# Nanobody replacements against an M23 family peptidase

The target is an M23 family peptidase from Brumimicrobium, possibly just one domain of it. The nanobody covers a surface of β-strands bearing leucine, valine and tyrosine side chains, bordered by loops with charged residues.

Target sequence: MRIITFLSFYLIIFTGFAQQDSLIEVNIEDSVLTTEFEEKKGRLIVPAKSYISLDVCCVEQYNQKLKENSFSTRNPKEEILKVTCKENTQAISVADGKVALVLKTEGAYTVVIKHGKYGAVYSNLESVSVKEGEDVNEKQDIGVVKTKNLNTVLNYELYFKGNKMKVANWIKID

Starting nanobody: QVQLVETGGGLVQPGGSLRLSCTASGFISNNSFMTWYRQAPGKQRELVAVITYGGSKQNYTDSVRGRFTISRDNTKNMVYLQMNSLKPEDTAVYYCNVLFFDSWGQGTQVTVSS

Predicted complex (target, then binder):
Amino acid sequence: MRIITFLSFYLIIFTGFAQQDSLIEVNIEDSVLTTEFEEKKGRLIVPAKSYISLDVCCVEQYNQKLKENSFSTRNPKEEILKVTCKENTQAISVADGKVALVLKTEGAYTVVIKHGKYGAVYSNLESVSVKEGEDVNEKQDIGVVKTKNLNTVLNYELYFKGNKMKVANWIKID
Amino acid sequence: QVQLVETGGGLVQPGGSLRLSCTASGFISNNSFMTWYRQAPGKQRELVAVITYGGSKQNYTDSVRGRFTISRDNTKNMVYLQMNSLKPEDTAVYYCNVLFFDSWGQGTQVTVSS
């Protein structure tokens, strides 16, 4: 009865197989999310529930120290999306994903969401409605955009494998 | 291509201290977050600490908050993890990385035992 003998051996391996199945499931989820996100190129939704205007702006000044960047993300006008909103506007997730980080410094939140191998950084939030490790759906509320001196502006950045992307290539601004 | 080299691990008694170093060779101009992760035997890799490019914002997993300090020196492309009041549960291989980067260095082993 080779099957019965393998079942006893499989009970030990099955514990290892359960771990392997979890790893396989995680890999499939990342691949699916990556593919789904890539399909949105050129038509990604704006990361706010509503907006007045969009602008694509400059690289942060401290990035200028690094001269050896071989990637095409050096155009400062195309690396940060600035979304001007009405007061009390919600930032929203642009796709299905998982919250990787929630940071707070000096009264503003930054939320990082992973979409497979892509990553999105939402900055200038006054409050957040998501937690680290939480799965999020497309259009799900992330938090309230911070208002300062009558200006309500969400900052949004997009990354692929640690490299900042040209956000203008992803979102239809017209 | 970014390459990451972790150093400074070792064997230390409970309550001891270690300082880990991460040398990033290559270019990191467009990522504003550097991280430390750790992986204990038989467990998944977990985030330990994160720091922004400018060094002004940091965060930690709850189990290390108040004991570990992440810092960086961007002129040397270095990231550090100062680990104080070490406990046996801190035993792991420690990795630095750039947030969203999916390549890993060899890591550095930290072992806390009496």
């Amino acid at each position: 009865m080779r099957i019965i003998t393998f079942l006893s051996f499989y009970l030990i391996i099955f514990t290892g197989f359960a771990q392997q199945d979890s790893l396989i499931e995680v890999n499939i989820e990342d691949s699916v999310l990556t593919t789904e996100f890539e399909e949105k190129k050129g038509r990604l939704i704006v990361p706010a529930k509503s907006y007045i205007s969009l602008d694509v702006c400059c690289v942060e000044q401290y990035n200028q120290k690094l001269k050896e960047n071989s990637f095409s993300t050096r155009n400062p006008k195309e690396e940060i999306l600035k979304v001007t909103c009405k007061e009390n506007t919600q930032a929203i997730s642009v796709a299905d994903g998982k919250v990787a980080l929630v940071l707070k410094t000096e009264g503003a939140y930054t939320v990082v969401i992973k979409h497979g191998k892509y990553g999105a950084v939402y900055s200038n939030l006054e409050s957040v409605s998501v937690k680290e490790g939480e799965d999020v759906n497309e259009k799900q509320d992330i938090g309230v955009v911070k208002t300062k001196n009558l200006n309500t502006v969400l900052n949004y950045e997009l990354y692929f494998k640690g490299n900042k992307m040209k956000v203008a290539n992803w979102i239809k601004i017209d | 291509q970014v390459q990451l080299v972790e150093t400074g691990g070792g064997l230390v008694q409970p309550g001891g201290s270690l300082r880990l170093s991460c040398t990033a060779s290559g270019f990191i101009s467009n990522n504003s977050f550097m991280t430390w992760y750790r992986q204990a035997p038989g467990k998944q890799r977990e985030l330990v600490a994160v720091i922004t490019y400018g060094g002004s914002k940091q965060n930690y997993t709850d189990s290390v908050r108040g004991r570990f300090t992440i810092s960086r020196d961007n002129t040397k492309n270095m990231v550090y993890l100062q680990m104080n009041s070490l406990k046996p549960e801190d035993t792991a291989v420690y990795y630095c990385n750039v947030l969203f980067f999916d390549s890993w260095g060899q890591g550095t082993q930290v072992t806390v035992s009496s």

Numbering runs sequentially along each chain rather than following an antibody scheme, and CDR1, CDR2 and CDR3 are the nanobody's binding loops. All structures and outcomes here are computed predictions, untested by experiment. Each mutant is built on and compared with the current lead, initially the starting nanobody.

## Y53T+G54L+S56F+L99Y

Q: How do three CDR2 replacements and one in CDR3 fare?

A: Predicted affinity decreases. In the lead, binder Leu99 rests against target Leu101 and Val112, while the three CDR2 residues contribute little contact. The mutant cannot be placed reliably, leaving the cause unclear.

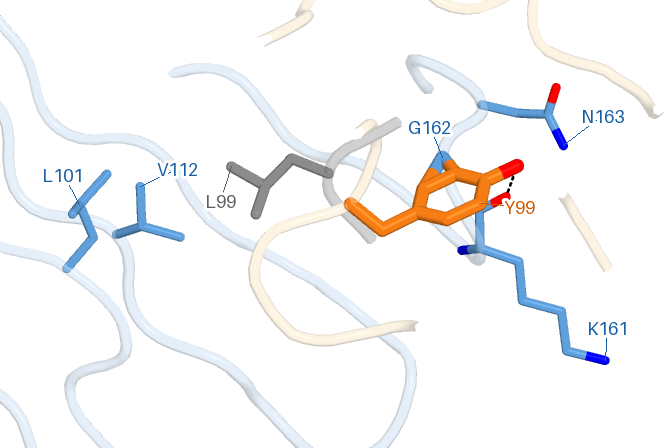
L99Y near target Leu101 and Val112, with the old side chain gray, the new one orange and target residues blue. The close-ups each come from a single predicted structure, whose polar contacts are dashed; the discussion ignores those that don't recur across predictions.

## S29L

Q: What does a hydrophobic leucine do here in CDR1?

A: Predicted affinity is essentially unchanged, so the lead stays. Neither side chain holds a steady target contact, although the nanobody shifts and sheds some contacts elsewhere.

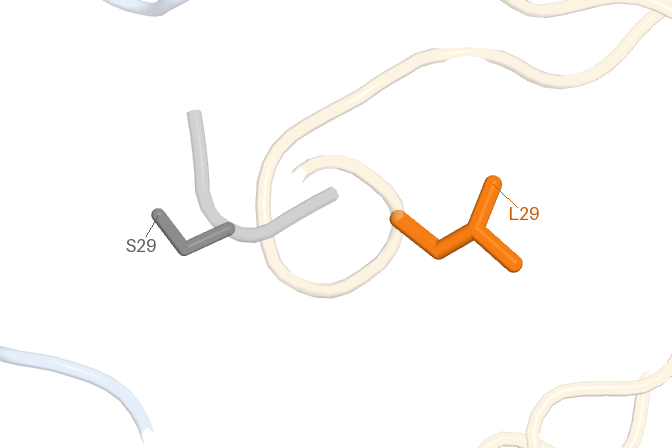
S29L, with the old binder overlaid on the new pose and no target residue close enough to draw.

## F33W+S56N

Q: What follows from a larger CDR1 ring and an asparagine in CDR2?

A: This mutant comes out ahead in the prediction and becomes the current lead. Binder Trp33 keeps phenylalanine's contacts with target Leu103 and Val121 but loses Val112, while binder Asn56 has no steady partner. The pose shifts, bringing binder Phe100 onto target Val121, which may help.

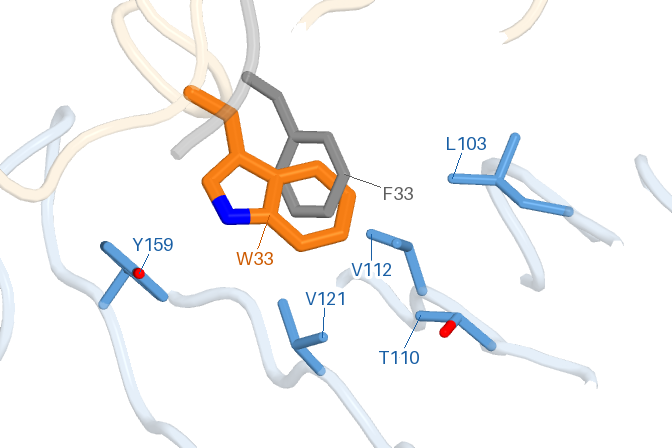
F33W beside target Leu103, Val112 and Val121.

## V50N

Q: How does a polar amide compare with valine in CDR2?

A: Predicted affinity decreases sharply. Binder Val50 lies against target Leu103, and the mutant has no dependable pose. An amide probably suits this greasy spot poorly, since leucine's side chain offers no hydrogen bonds.

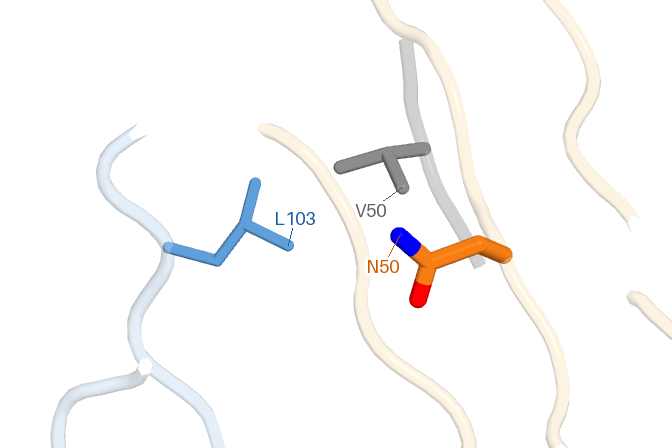
V50N beside target Leu103.

## Y53Q+F100L

Q: What happens when glutamine and leucine replace two aromatic residues?

A: The prediction is about level, and the lead stays. In CDR2, binder Gln53 hydrogen-bonds to target Glu157, where tyrosine had no steady contact. In CDR3, binder Leu100 loses target Val121 but gains a backbone hydrogen bond with target Gly162. Gains and losses may cancel.

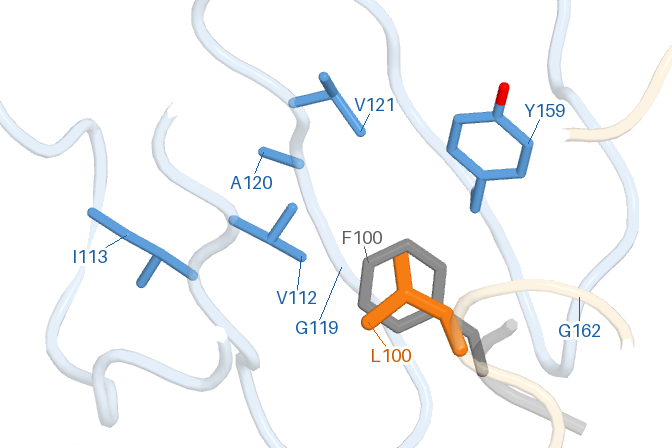
F100L among target Val112, Val121, Tyr159 and Gly162.

## F27M+N31R+L99F+D102E

Q: How do two replacements each in CDR1 and CDR3 fare?

A: The mutant comes out behind in the prediction. In the lead, binder Phe27 meets target Arg74, and binder Asp102 forms a salt bridge with target Lys117. The new pose is too uncertain to show what becomes of either.

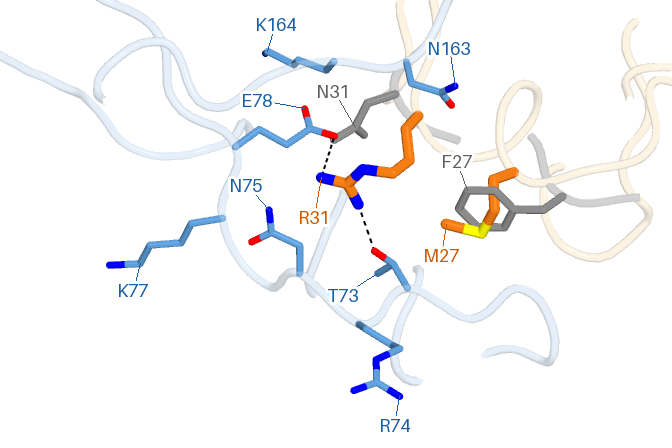
N31R and F27M near target Arg74, Glu78 and Lys164.

## T52F

Q: What does an aromatic ring do in place of this CDR2 threonine?

A: Predicted affinity increases, giving a new lead. Neither residue steadily touches the target, so the effect seems indirect. As the pose shifts, binder Asn31 engages target Tyr159 and Gly162, and binder Ser32 hydrogen-bonds to target Lys164.

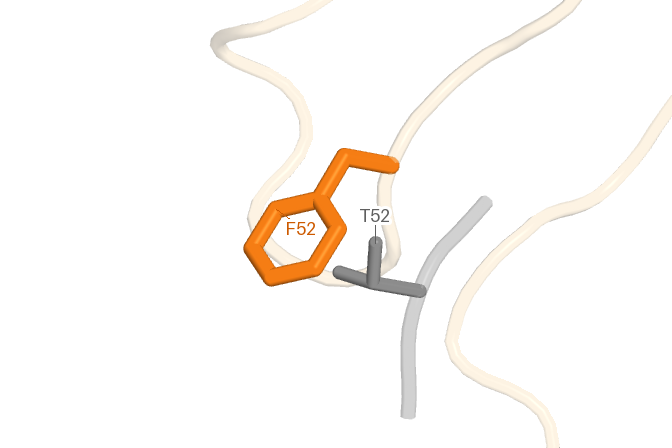
T52F, with no target residue near enough to draw.

## I28N+N31T+W33I+G54D

Q: What comes of three CDR1 replacements and an aspartate in CDR2?

A: This mutant comes out far ahead in the prediction and takes the lead. Binder Thr31 hydrogen-bonds through its backbone to target Tyr159, and binder Ile33 leans on that tyrosine, whereas tryptophan met target Val121. Binder Asn28 and Asp54 make little or no contact.

In the shifted pose, binder Phe52 reaches target Val121 and binder Tyr53 hydrogen-bonds to target Glu157. The smaller isoleucine may make room for CDR2, but no replacement can be credited alone.

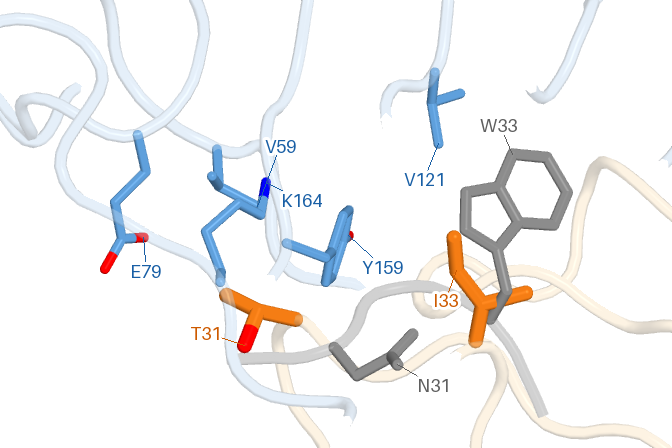
N31T and W33I near target Val121, Tyr159 and Lys164, with the old binder overlaid on the new pose.

## N59H+F100Y

Q: How do a CDR2 histidine and an added CDR3 hydroxyl fare?

A: Predicted affinity decreases. Binder His59 touches target Leu103 as asparagine did, but binder Tyr100 loses phenylalanine's contacts with target Val121 and Tyr159. The hydroxyl may fit this largely nonpolar patch poorly.

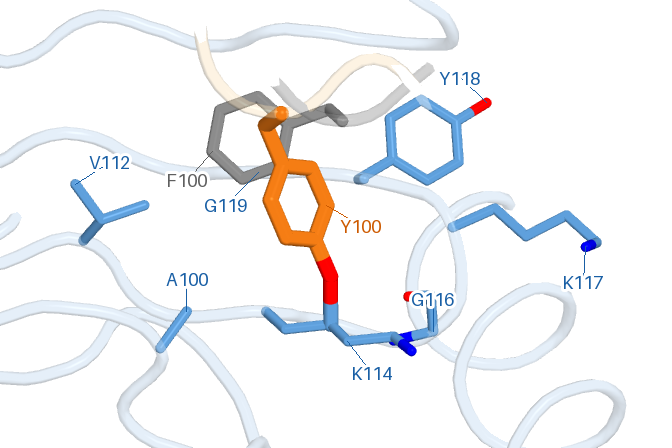
F100Y near target Val112 and Gly119.

## N30S+F52M+F100I+F101V

Q: What if three phenylalanines become nonaromatic and a CDR1 asparagine becomes serine?

A: The prediction puts this mutant far behind. Binder Met52 only grazes target Leu103, where the ring also covered target Thr110 and Val121. Binder Ile100 loses target Val121, binder Ser30 loses target Gln61, and binder Val101 keeps target Lys161. Thinner packing is a plausible cause.

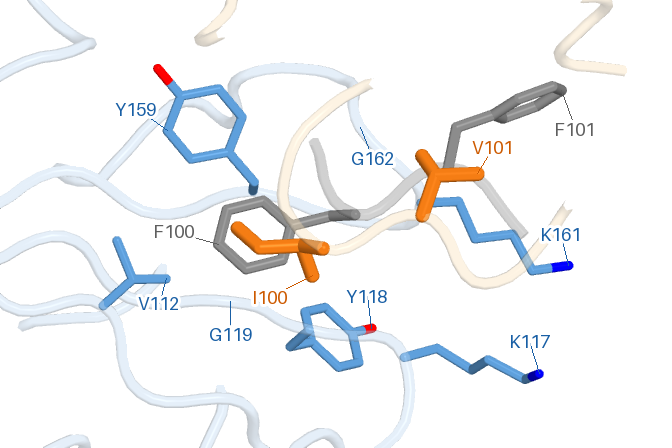
F100I and F101V near target Val112, Tyr159 and Lys161.

## Y53R+D102R

Q: What do arginines in CDR2 and CDR3 do?

A: Predicted affinity decreases greatly. Binder Arg53 forms a salt bridge with target Glu157, but gives up tyrosine's packing on target Val59 and sits near target Lys164. Binder Arg102 pairs with target Asp30 instead of Lys117 and approaches target Lys114. Repulsion from nearby lysines may offset the new bridges.

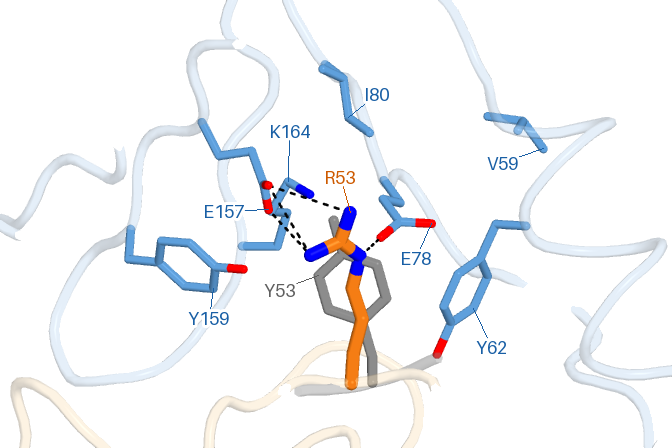
Y53R among target Val59, Glu157 and Lys164.

## Y53L+D102H

Q: How do leucine and histidine fare at those positions?

A: They come out far behind in the prediction. Binder Leu53 cannot make tyrosine's hydrogen bond and merely brushes target Glu157, while binder His102 loses the salt bridge. Binder Thr31 also lets go of target Tyr159 and Lys164.

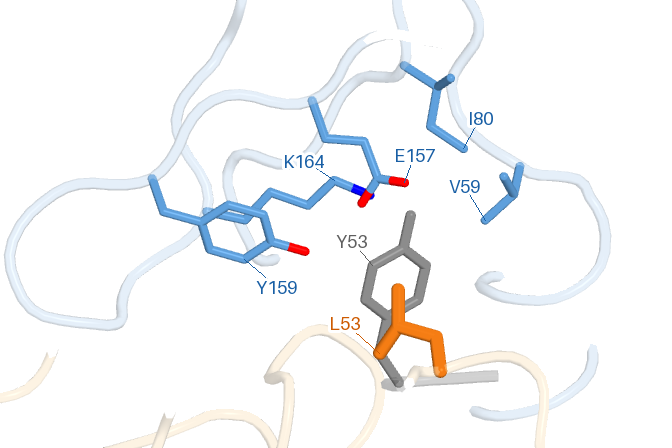
Y53L near target Glu157, Tyr159 and Lys164.

## F100I

Q: What does isoleucine alone do at this CDR3 position?

A: Predicted affinity decreases steeply. Binder Ile100 keeps target Val112 and Gly119 but loses Val121 and Tyr159, and the shifted pose takes binder Phe52 off target Val121. Leucine was tolerated alongside Y53Q in an earlier lead, so shape and context may matter more than aromaticity itself.

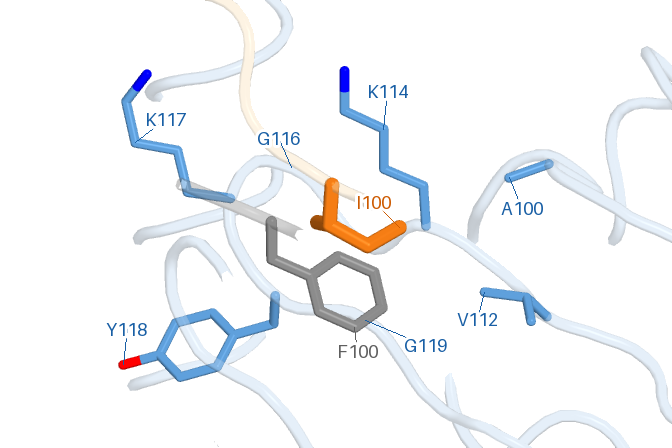
F100I near target Val112, Tyr118 and Gly119.

## L99W+F100Y

Q: What happens with two larger side chains in CDR3?

A: The mutant lands far behind in the prediction. Binder Trp99 spreads onto target Ala100 and Gly119, while binder Tyr100 leaves the strand patch for target Phe160, Lys161 and Gly162. Tryptophan may crowd its neighbour out. Binder Tyr53 also loses its hydrogen bond to target Glu157.

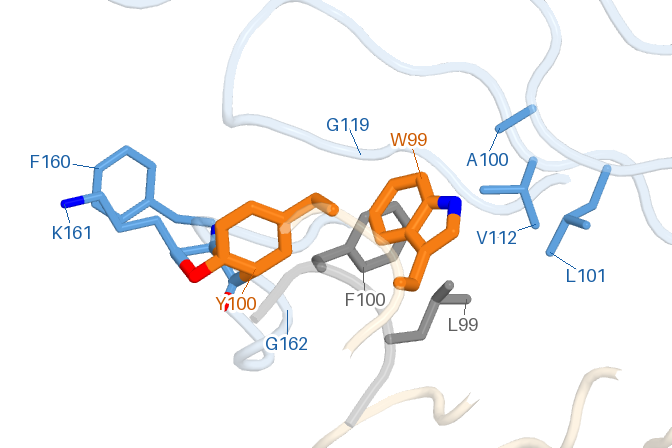
L99W and F100Y among target Leu101, Val112 and Lys161.

## G26S+L99I

Q: How do a CDR1 serine and a CDR3 leucine isomer fare?

A: There is a large decrease in predicted affinity. Binder Ser26 loses glycine's faint contact with target Asn163, binder Ile99 keeps target Val112 but not Leu101, and binder Phe52 leaves target Val121. These modest changes do not fully explain the drop.

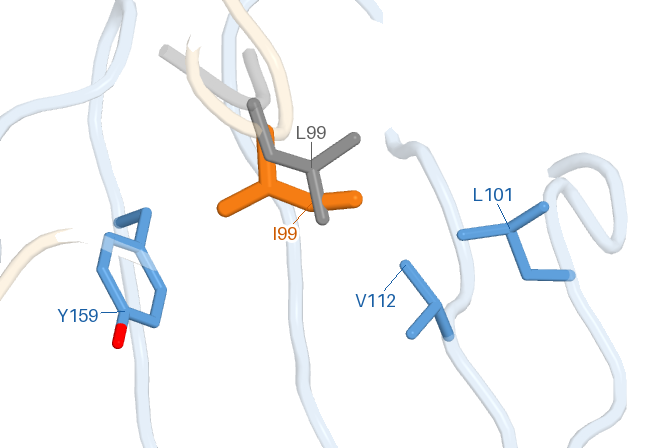
L99I near target Leu101, Val112 and Tyr159.

## N59H+D102G

Q: What comes of pairing the CDR2 histidine with a CDR3 glycine?

A: Predicted affinity increases, and this mutant becomes the lead. Binder His59 stays on target Leu103 and adds a hydrogen bond to the backbone of target Lys104. Binder Gly102 gives up the salt bridge to target Lys117, which therefore seems dispensable here. Neither replacement was tried alone.

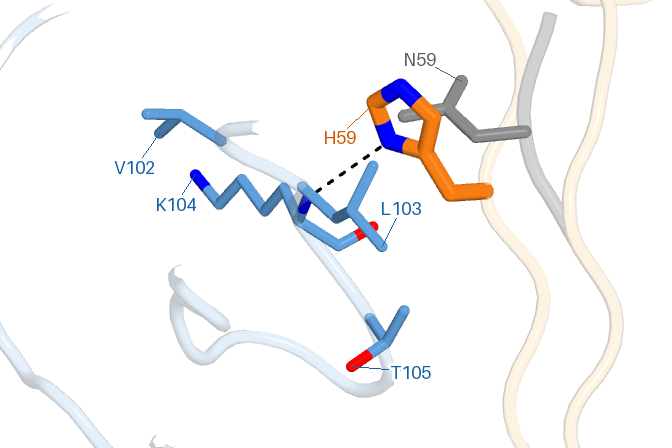
N59H beside target Leu103 and Lys104.

## The resulting design

The best design carries F33W+S56N, T52F, I28N+N31T+W33I+G54D and N59H+D102G, with isoleucine superseding tryptophan at position 33. It comes out far ahead of the start in the prediction, with a confidently modelled interface.

Final nanobody: QVQLVETGGGLVQPGGSLRLSCTASGFNSNTSIMTWYRQAPGKQRELVAVIFYDGNKQHYTDSVRGRFTISRDNTKNMVYLQMNSLKPEDTAVYYCNVLFFGSWGQGTQVTVSS

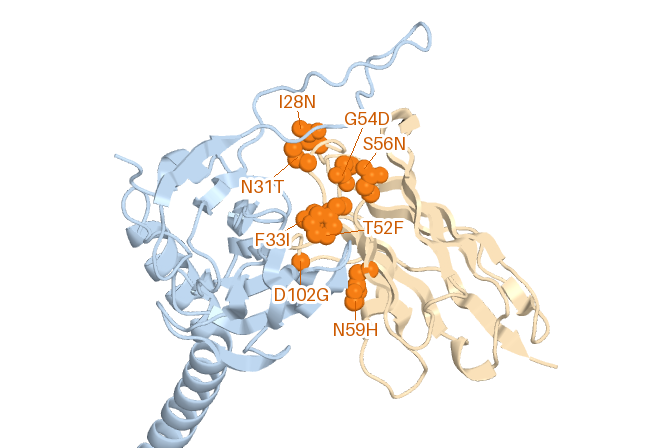
The final complex, with the target pale blue, the binder pale orange and side chains that differ from the start as orange spheres.

## What this target wants from a binder

The predictions favor hydrophobic cover over the strands. Binder Phe100 spans target Val112, Gly119, Val121 and Tyr159, with binder Leu99 beside it. Binder Val50 and Phe52 cover target Leu103, and binder Ile33 meets target Tyr159.

Around that core, they favor hydrogen bonds from neutral residues: binder Tyr53 to target Glu157, the backbone of binder Thr31 to target Tyr159, and binder His59 to the backbone of target Lys104. Binder position 102 appears to need no charge.

The clearest things to avoid in the binder are polar asparagine at 50 and β-branched isoleucine at 100, each strongly disfavored on its own. With less certainty, because they came in combinations, the predictions also disfavor tyrosine at 100, aromatics or isoleucine at 99, replacing the rings at 52 and 53 once they engage the target, and arginines near the target's lysines.